# Reshaping a minibinder against an SseB domain protein

Let's begin with the surface the binder covers. It includes the exposed edge of a β-strand, a neighbouring loop that carries an arginine, a hydrophobic patch with an acidic residue at its rim, and the start of the chain. It belongs to our target, an SseB protein N-terminal domain-containing protein from Bacillota.

The target sequence, possibly one domain of the full protein: MEFNKPVSNPMMVGSIELLKAEDTPEHRQMFLDELQKAKFLSPVVIDPVPVPDENGRVTIARDAKVQFPMLSTEDGRKFFMAFTDWTELKRWRDEENQQTFAMNFDDYAGMLLRKDAQGNISPALGFVINPFGGNIVVTREMVASMISAKLKAAGRPVPPAPGTPGAPTQPKQQ

Our starting minibinder, 66 residues long: MEEKEPYLEAIISLSPDGKAVIVDITPKNMPPGKKRRARFAGLFQALRELLEASQEKGLDLVLQMN

Predicted starting complex, target first:
């Protein structure tokens, strides 16, 4: 069980740095491999806010609402956030009581691709890793392609999804 | 000083009335100056799946740090 260990992702951070320094097929593959292994911090909002009672117990209600804050661009595009460590998260917001979940690629894929009870998918267009640092966008289309490739490798049916896999082809941040 | 890795021990049970999942958390191998301080801001990093399961079953999730 993991607790009190700082979330760190040295291989993910390293793969981002290599990809930004030189965009090669080898560096893209390293990034994709590390993306499957990383455990990111995601901010989370829980309502009602879990607070300790007089005995120091924290109760999260059975019907508490759990929401994942998104970044919005000026043109209204929205992205979930993924941070490789607390240093990166604090570039976004430096609050002592900031609640987080540890999230892997499959968790973000679930948030992006799963339908809610009304049949709607998230308005987010992807997730962004270290948006105030290395700033790598993983689009919904790339997520869908990666899930499709995982299902094919496991011999499982591929859901109907858009075709060509997107590399992390966002421009290098200069 | 012992250089054992600090960790959390969690014991998961149902409340006597069956309405809550109880998570009793005991810090192990902690240095004396870092005792059982409530740090709920990061606590959920390990508990997301438990919270999701408890909500699916209609149960509260109760965290106790010892």
């Amino acid at each position: 069980m993991e607790f009190n260990k700082p979330v760190s992702n040295p291989m993910m951070v390293g793969s981002i740095e290599l990809l930004k320094a030189e965009d090669t097929p080898e560096h893209r593959q390293m990034f994709l491999d590390e993306l499957q292994k990383a455990k990111f911090l995601s901010p989370v909002v829980i309502d009602p806010v879990p607070v300790p009672d007089e005995n120091g117990r924290v109760t999260i209600a059975r019907d508490a609402k759990v929401q994942f804050p998104m970044l919005s661009t000026e043109d209204g595009r929205k992205f979930f956030m993924a941070f490789t460590d607390w240093t990166e998260l604090k570039r976004w917001r430096d609050e002592e009581n900031q609640q987080t979940f540890a999230m892997n690629f499959d968790d973000y894929a679930g948030m992006l691709l799963r339908k809610d009870a009304q049949g709607n998918i998230s308005p987010a267009l992807g997730f962004v890793i270290n948006p105030f640092g290395g700033n790598i966008v993983v689009t919904r289309e790339m997520v869908a392609s990666m899930i499709s490739a995982k299902l094919k490798a496991a011999g499982r049916p591929v859901p109907p999804a858009p075709g060509t896999p997107g590399a992390p082809t966002q421009p290098k941040q200069q | 000083m012992e250089e054992k890795e600090p960790y959390l021990e969690a014991i998961i049970s149902l409340s006597p009335d069956g309405k809550a999942v109880i998570v009793d958390i005991t810090p192990k191998n902690m240095p004396p100056g870092k005792k059982r301080r409530a740090r709920f801001a990061g606590l959920f990093q390990a508990l997301r799946e438990l919270l999701e399961a408890s909500q699916e079953k209609g149960l509260d999730l109760v965290l106790q740090m010892n």

At the outset, the binder's fourth strand pairs with that exposed edge, its Leu61 and Leu63 forming backbone hydrogen bonds with target Ile60 and Val58. The binder's helix lays Phe44 and Arg48 against target Phe101, while binder Gln55, Gly58 and Asp60 gather around target Arg62.

Every structure and effect here comes from a computed model, plausible but untested by experiment. A script picks the substitutions, and each candidate is built on, and compared with, the best design so far, which we'll call the current lead.

## 1. E9W + R48I

With E9W + R48I, computed binding goes down sharply. Binder Glu9 only grazes target Met1, but binder Arg48 rests on target Phe101 and forms a salt bridge with Asp107. The candidate cannot be placed reliably. Isoleucine lacks arginine's reach and charge, a plausible cause, although the tryptophan may contribute.

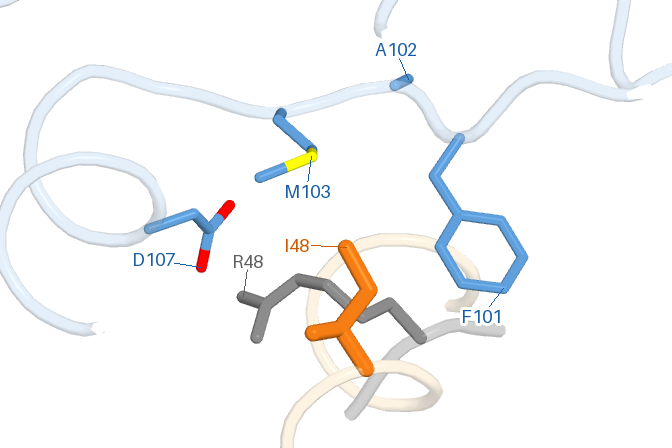
R48I beside target Phe101 and Asp107, with the old side chain in gray, the new one in orange and target residues in blue. These views use one predicted model apiece and draw its polar contacts as dashes; the description keeps to bonds found in a majority of the models.

## 2. Q55E

The predicted effect of Q55E is strongly negative. From the binder's helix, Gln55 hydrogen-bonds to the backbone of target Ala61, Arg62 and Ala64. Glutamate has nearly the same shape but cannot donate hydrogen bonds, which may be why no dependable binding arrangement emerges.

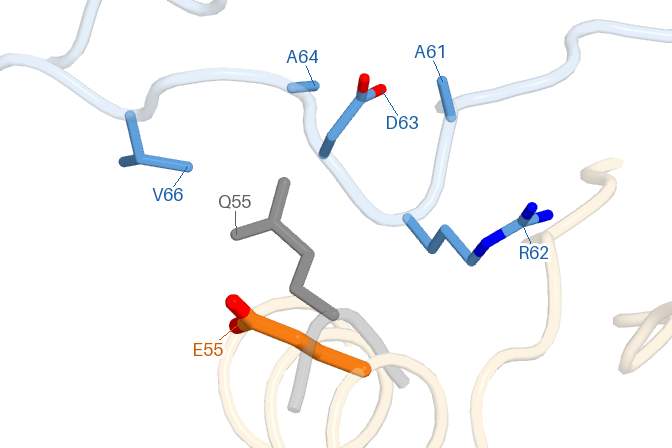
Q55E with target Ala61, Arg62 and Ala64.

## 3. E5Y + A41I

E5Y + A41I leaves computed binding about level. Binder position 5 goes from having no lasting partner to brushing target Glu2, and position 41 trades faint contact with target Gln98 through Thr100 for faint contact with Glu96. Neither larger side chain seems to find much to hold, and the current lead stays.

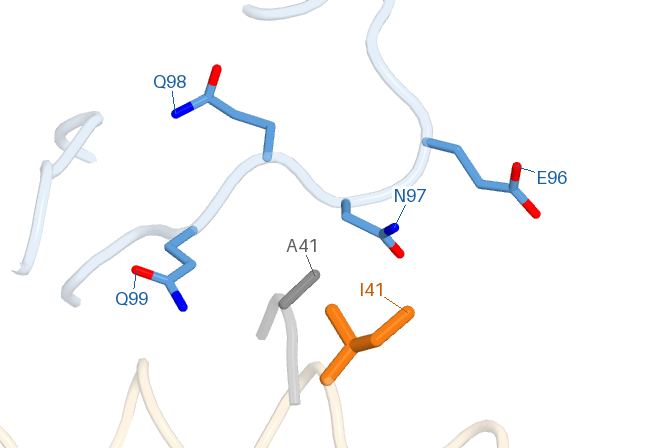
A41I near target Glu96 through Gln99.

## 4. L61N

Under L61N, the modelled interface deteriorates severely. Binder Leu61 meets target Ile60 through both backbone pairing and side-chain packing, and with asparagine the binder's placement becomes uncertain. Since the backbone groups remain available, the missing hydrophobic side chain is the likely explanation.

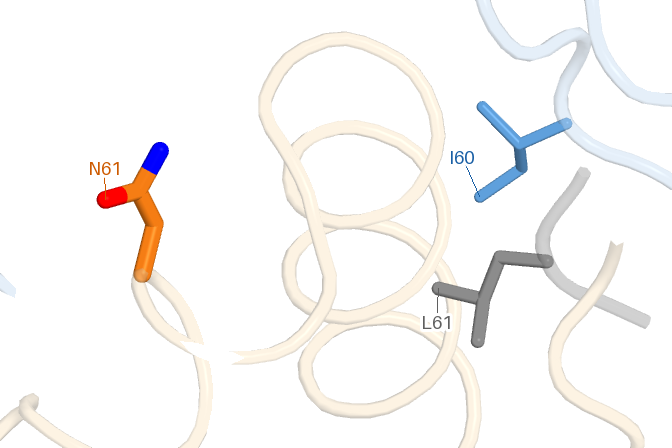
L61N at target Ile60, with the candidate overlaid on the earlier design's pose.

## 5. A10I + L61H

A10I + L61H sends computed binding far down. Binder Ala10 merely skims target Met1, whereas binder Leu61 sits against target Ile60, and the candidate finds no convincing fit. Histidine may fail as asparagine does, by being too polar, but we cannot separate it from the isoleucine.

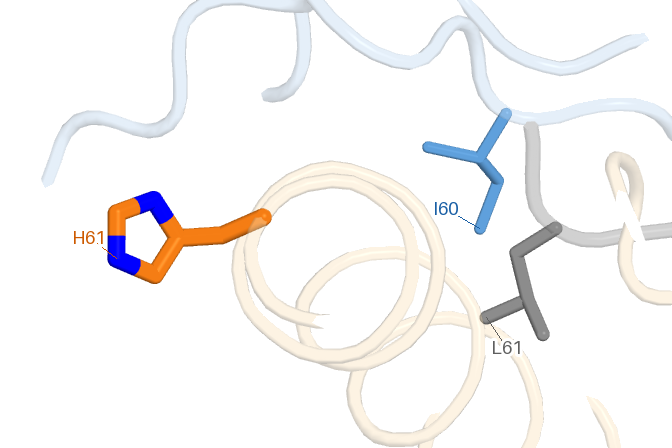
L61H at target Ile60, with the candidate superimposed on the earlier design's pose.

## 6. R39T + D60E

For R39T + D60E, the predicted effect is negative. Binder Arg39 has no stable target partner. Binder Asp60 leans on target Thr59 and holds Arg62 by both its charge and its backbone. The new complex is uncertain; perhaps glutamate's extra methylene misplaces the carboxylate, though R39T could also matter.

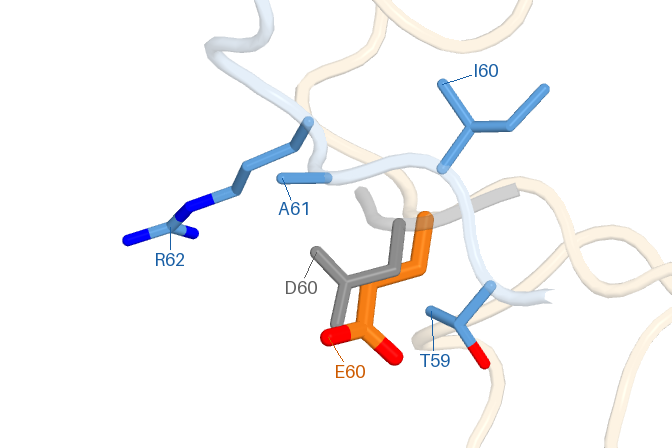
D60E alongside target Thr59 through Arg62.

## 7. G58L

Computed binding drops steeply with G58L. The backbone of binder Gly58 hydrogen-bonds to target Arg62, and with leucine there the binder has no clear position. Glycine permits backbone angles that other residues resist, so leucine probably distorts the loop between helix and strand.

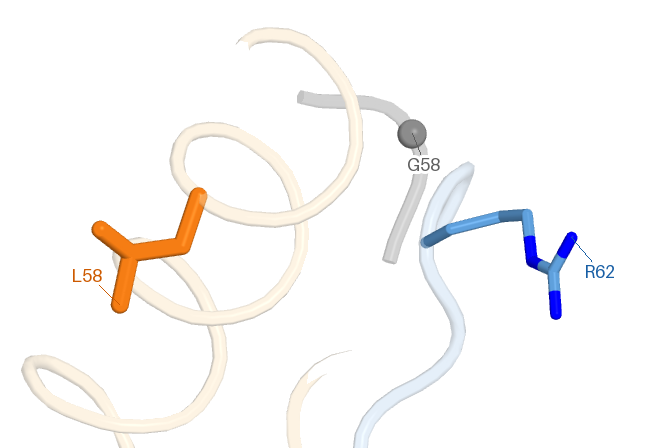
G58L near target Arg62, with the candidate set onto the earlier design's pose.

## 8. F40Y

The predicted effect of F40Y is neutral. Binder Phe40 just reaches target Gln99, and tyrosine keeps no regular contact. Elsewhere, binder Arg48 gains packing against target Met103 while binder Leu43 loses its packing against target Phe3, possibly an even trade. We keep the starting design.

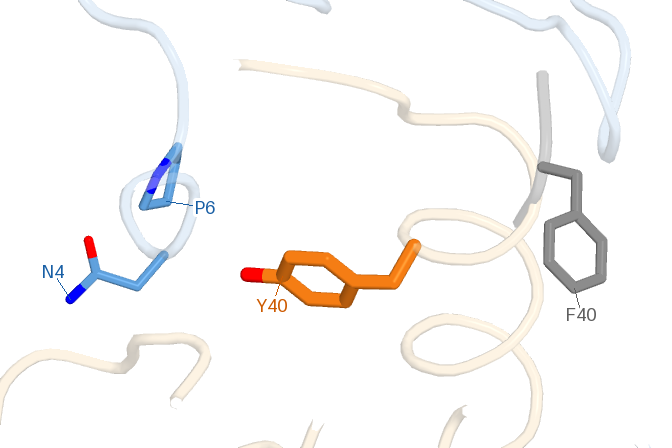
F40Y with target Asn4 and Pro6, the old binder overlaid on the new pose.

## 9. D60Y

D60Y makes the modelled interface deteriorate badly. Tyrosine cannot reproduce the salt bridge from binder Asp60 to target Arg62, and no trustworthy complex results. Taken with the glutamate candidate, this suggests that the position needs both a negative charge and a short side chain.

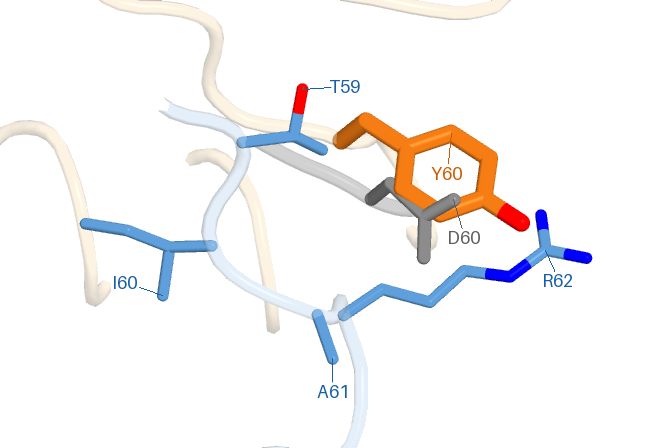
D60Y beside target Thr59 through Arg62.

## 10. L14E + F44N

With L14E + F44N, computed binding goes up sharply. Binder Leu14 has no consistent partner, but Glu14 lies against target Phe3 and forms a salt bridge with Lys5. Binder Asn44 keeps the phenylalanine's contact with target Phe101, adding packing and a hydrogen bond to Thr100.

The binder also shifts. Its Glu5 now pairs with target Arg62, its Gly18 backbone bonds to target Lys5, and its Arg48 bonds to the backbone of target Ala102, while its Gln55 releases target Ala61. This wider polar network probably explains the gain, though neither substitution can claim it alone. This candidate becomes the current lead.

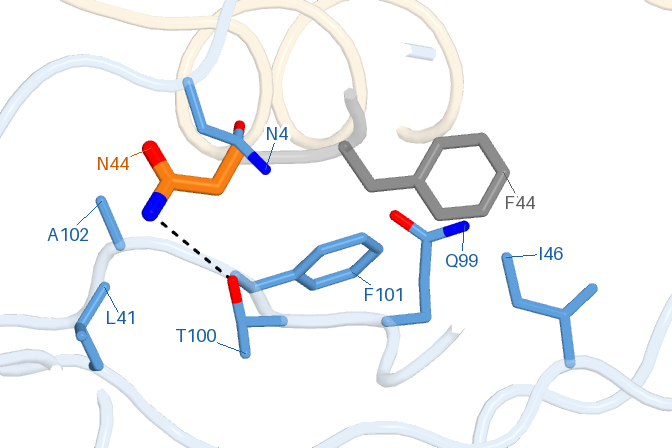
F44N among target Leu41, Thr100, Phe101 and Ala102.

## 11. L59F + L63K

L59F + L63K has a strongly negative predicted effect. Binder Leu63 touches target Met1 and pairs with the backbone of Val58. The candidate docks differently, its Lys63 only grazing target Arg114 and its Phe59 losing leucine's light contact with target Arg62. A charge on the pairing strand may be responsible, but it isn't tested alone.

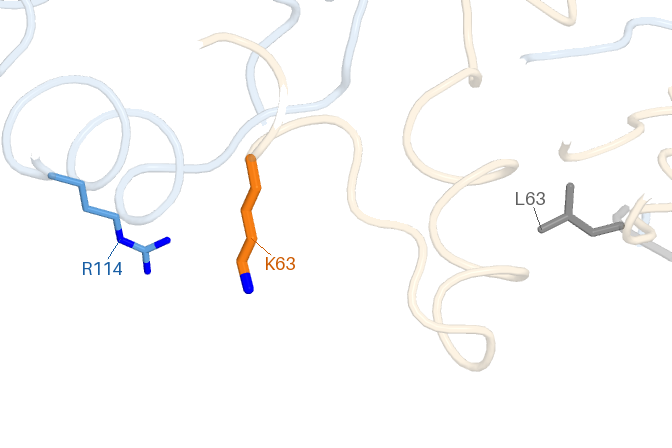
L63K near target Arg114, with the old binder placed on the new pose.

## 12. E5K + N44Q

The modelled interface deteriorates greatly with E5K + N44Q. Reversing the charge at binder position 5 swaps the salt bridge to target Arg62 for a faint touch on Asn4. Binder Gln44 still hydrogen-bonds to target Thr100 but loses asparagine's packing there and on Phe101. The binder shifts, and its Glu14 and Gly18 let go of target Lys5. Either substitution could set this off.

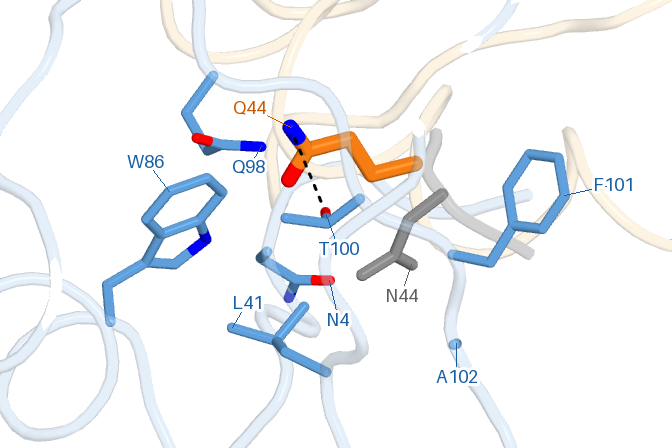
N44Q with target Trp86, Thr100, Phe101 and Ala102.

## 13. A41E + M65Y

With A41E + M65Y, the modelled interface improves. Where binder Ala41 hardly reaches target Lys5, Glu41 forms a salt bridge with target Lys39. Binder Tyr65 retains methionine's packing against target Phe3, though not Met1, and binder Asn44 loses its hold on target Thr100. The new charge pair is a reasonable explanation, but tyrosine's share is unknown. Both substitutions carry forward.

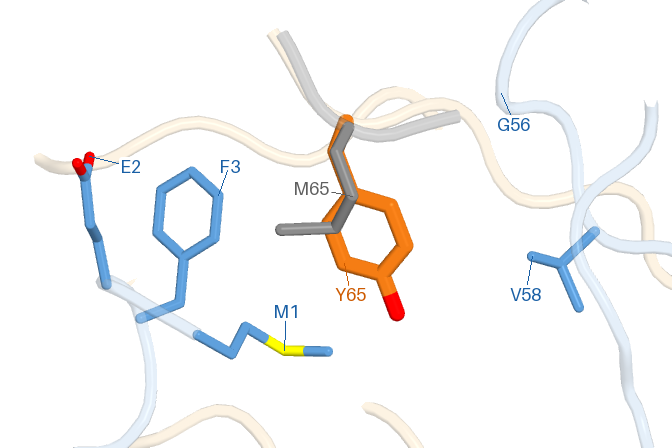
M65Y near target Met1, Phe3 and Val58.

## 14. R48M

Computed binding goes down with R48M. Methionine still covers target Phe101, but arginine's salt bridge to target Asp107 and hydrogen bond to the Ala102 backbone disappear. Binder Asn44 also exchanges its backbone bond with target Ala102 for a bond to Thr100. Hydrophobic contact alone appears insufficient here, consistent with the earlier isoleucine.

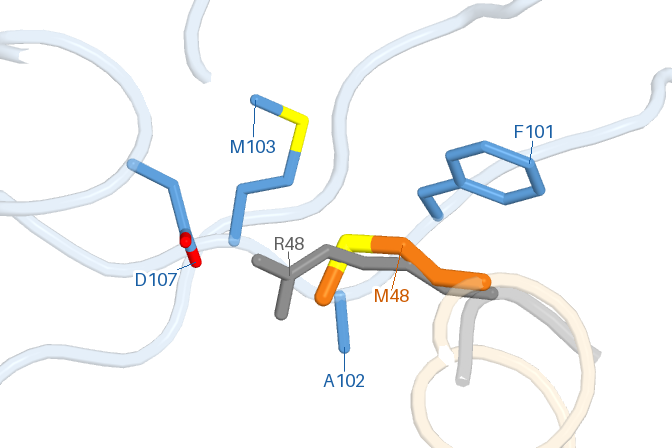
R48M beside target Phe101, Ala102, Met103 and Asp107.

## 15. E41A + N44Q

For E41A + N44Q, the predicted effect is negative. Binder position 41 gives up its salt bridge with target Lys39 and rests on Pro6. Binder position 44 leaves target Phe101 and Ala102 for Trp86 and Thr100. The binder slides, gaining contacts with target Glu2 and Phe3 but losing others, including its Glu9 salt bridge to target Arg57. Both Gln44 candidates shift, hinting that glutamine fits poorly, although neither isolates it.

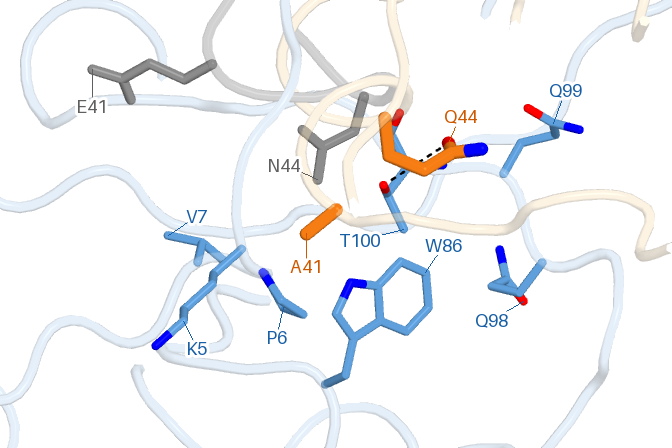
E41A + N44Q with target Pro6, Trp86 and Thr100.

## 16. Q45R + L59K

Q45R + L59K takes computed binding down a long way. Binder Gln45 lightly touches target Ala102, whereas Arg45 engages target Lys5 and Val7. Binder position 59 stays marginal to target Arg62. In the shifted complex, the salt bridges to target Lys39 and Arg57 break, and binder Arg37 approaches the like-charged target Lys90. Arg45 may gain its contacts at the expense of the rest.

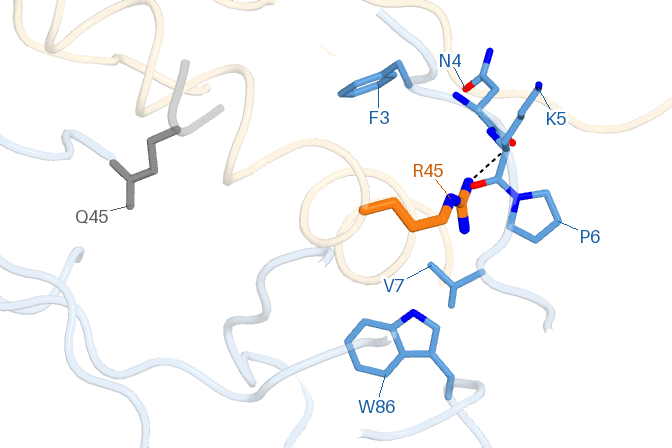
Q45R near target Lys5, Pro6 and Val7, with the old binder superimposed on the new pose.

## 17. E49F

The predicted effect of E49F is positive. Neither side chain makes lasting contact with the target, so direct contacts don't explain it. Elsewhere, binder Leu43 gains a backbone bond with target Phe3, and binder Glu14 and Asn44 settle against target Lys5 and Thr100, respectively. Some contacts with target Thr59, Arg62 and Gln99 lapse. The effect may be indirect, and E49F joins the current lead.

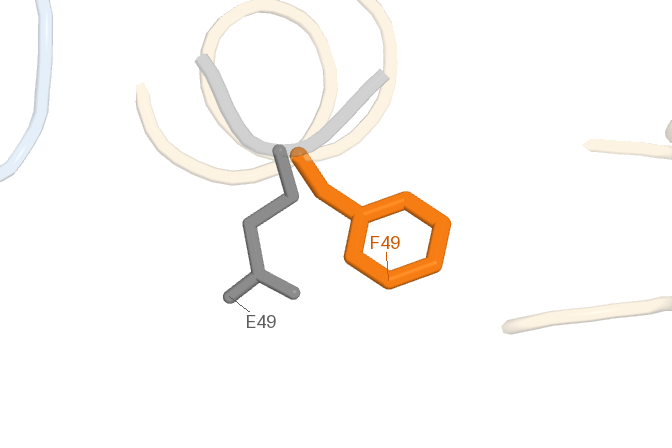
E49F, with no target residue near enough to draw.

## 18. E5L

With E5L, computed binding goes down. Binder Glu5 forms a salt bridge with target Arg62, and leucine finds no partner in its place. Losing that pair is the likely cost. It would also explain why tyrosine is tolerated in candidate 3, where the bridge has not yet formed.

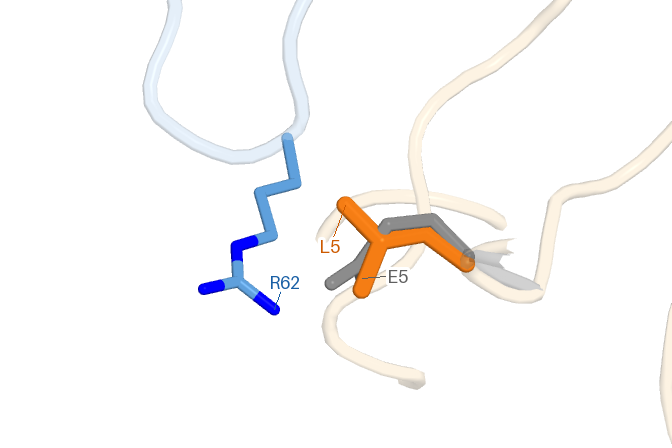
E5L with target Arg62.

## 19. K19P + L63Q

The modelled interface deteriorates markedly with K19P + L63Q. Locally, little changes: binder position 19 still skims target Lys5, and binder Gln63 keeps the backbone bond to target Val58. However, binder Ile12 loses target Phe3, and binder Glu14 loses target Lys5. Proline may reshape the nearby loop, or position 63 may need a hydrophobic side chain, as the lysine candidate also suggests.

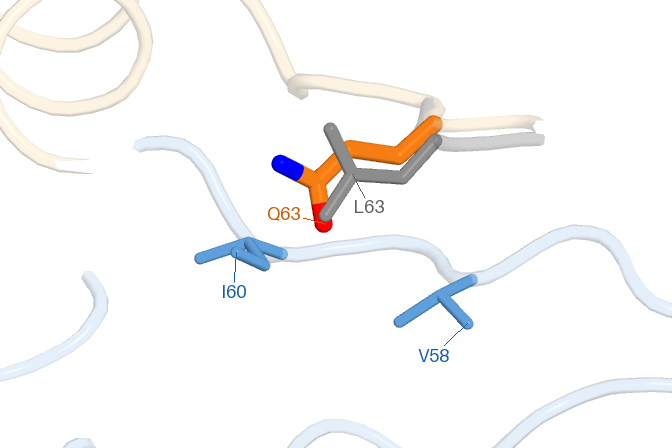
L63Q beside target Val58 and Ile60.

## What this target wants from a binder

The best design is candidate 17, which carries L14E + A41E + F44N + E49F + M65Y. Its computed binding is far above that of the start, and its interface is predicted with confidence.

Its sequence: MEEKEPYLEAIISESPDGKAVIVDITPKNMPPGKKRRARFEGLNQALRFLLEASQEKGLDLVLQYN

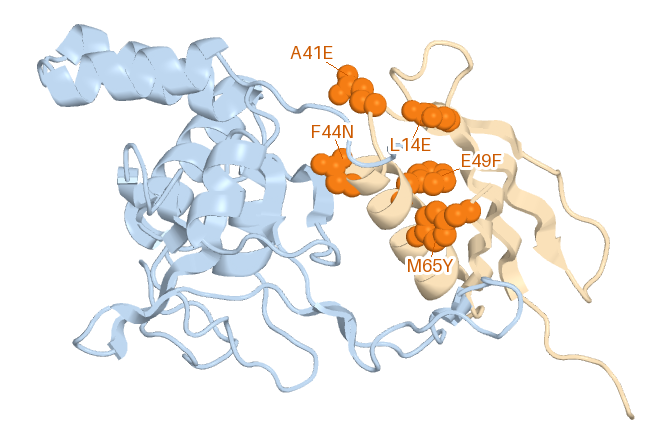
The whole final complex, with the target in pale blue, the binder in pale orange and side chains that differ from the start as orange spheres.

The predictions favor a binder strand paired with target Val58 and Ile60, with leucines at binder positions 61 and 63. They also favor hydrophobic cover for the target's Phe3, supplied by binder Ile12, Val21, Leu43 and Tyr65, and for its Phe101, supplied by binder Leu47 and Leu51.

Around that core, they favor closely fitted polar groups on the binder. Arg48 both packs and reaches target Asp107, Gln55 offers an amide to the target backbone, and flexible Gly58 and short, acidic Asp60 hold target Arg62. Binder glutamates at 5, 9, 14 and 41 meet target Arg62, Arg57, Lys5 and Lys39, respectively, and a compact Asn44 fits against target Thr100 through Ala102. Of these last positions, only 5 is tested alone, and the predicted benefit of binder Phe49 remains unexplained.

The predictions argue against polar replacements for the strand leucines, extra bulk at binder positions 58 and 60, and removing a charge that has a partner. They also suggest caution with longer side chains at binder positions 44 and 45, where new contacts come with a shifted binder and the loss of established ones.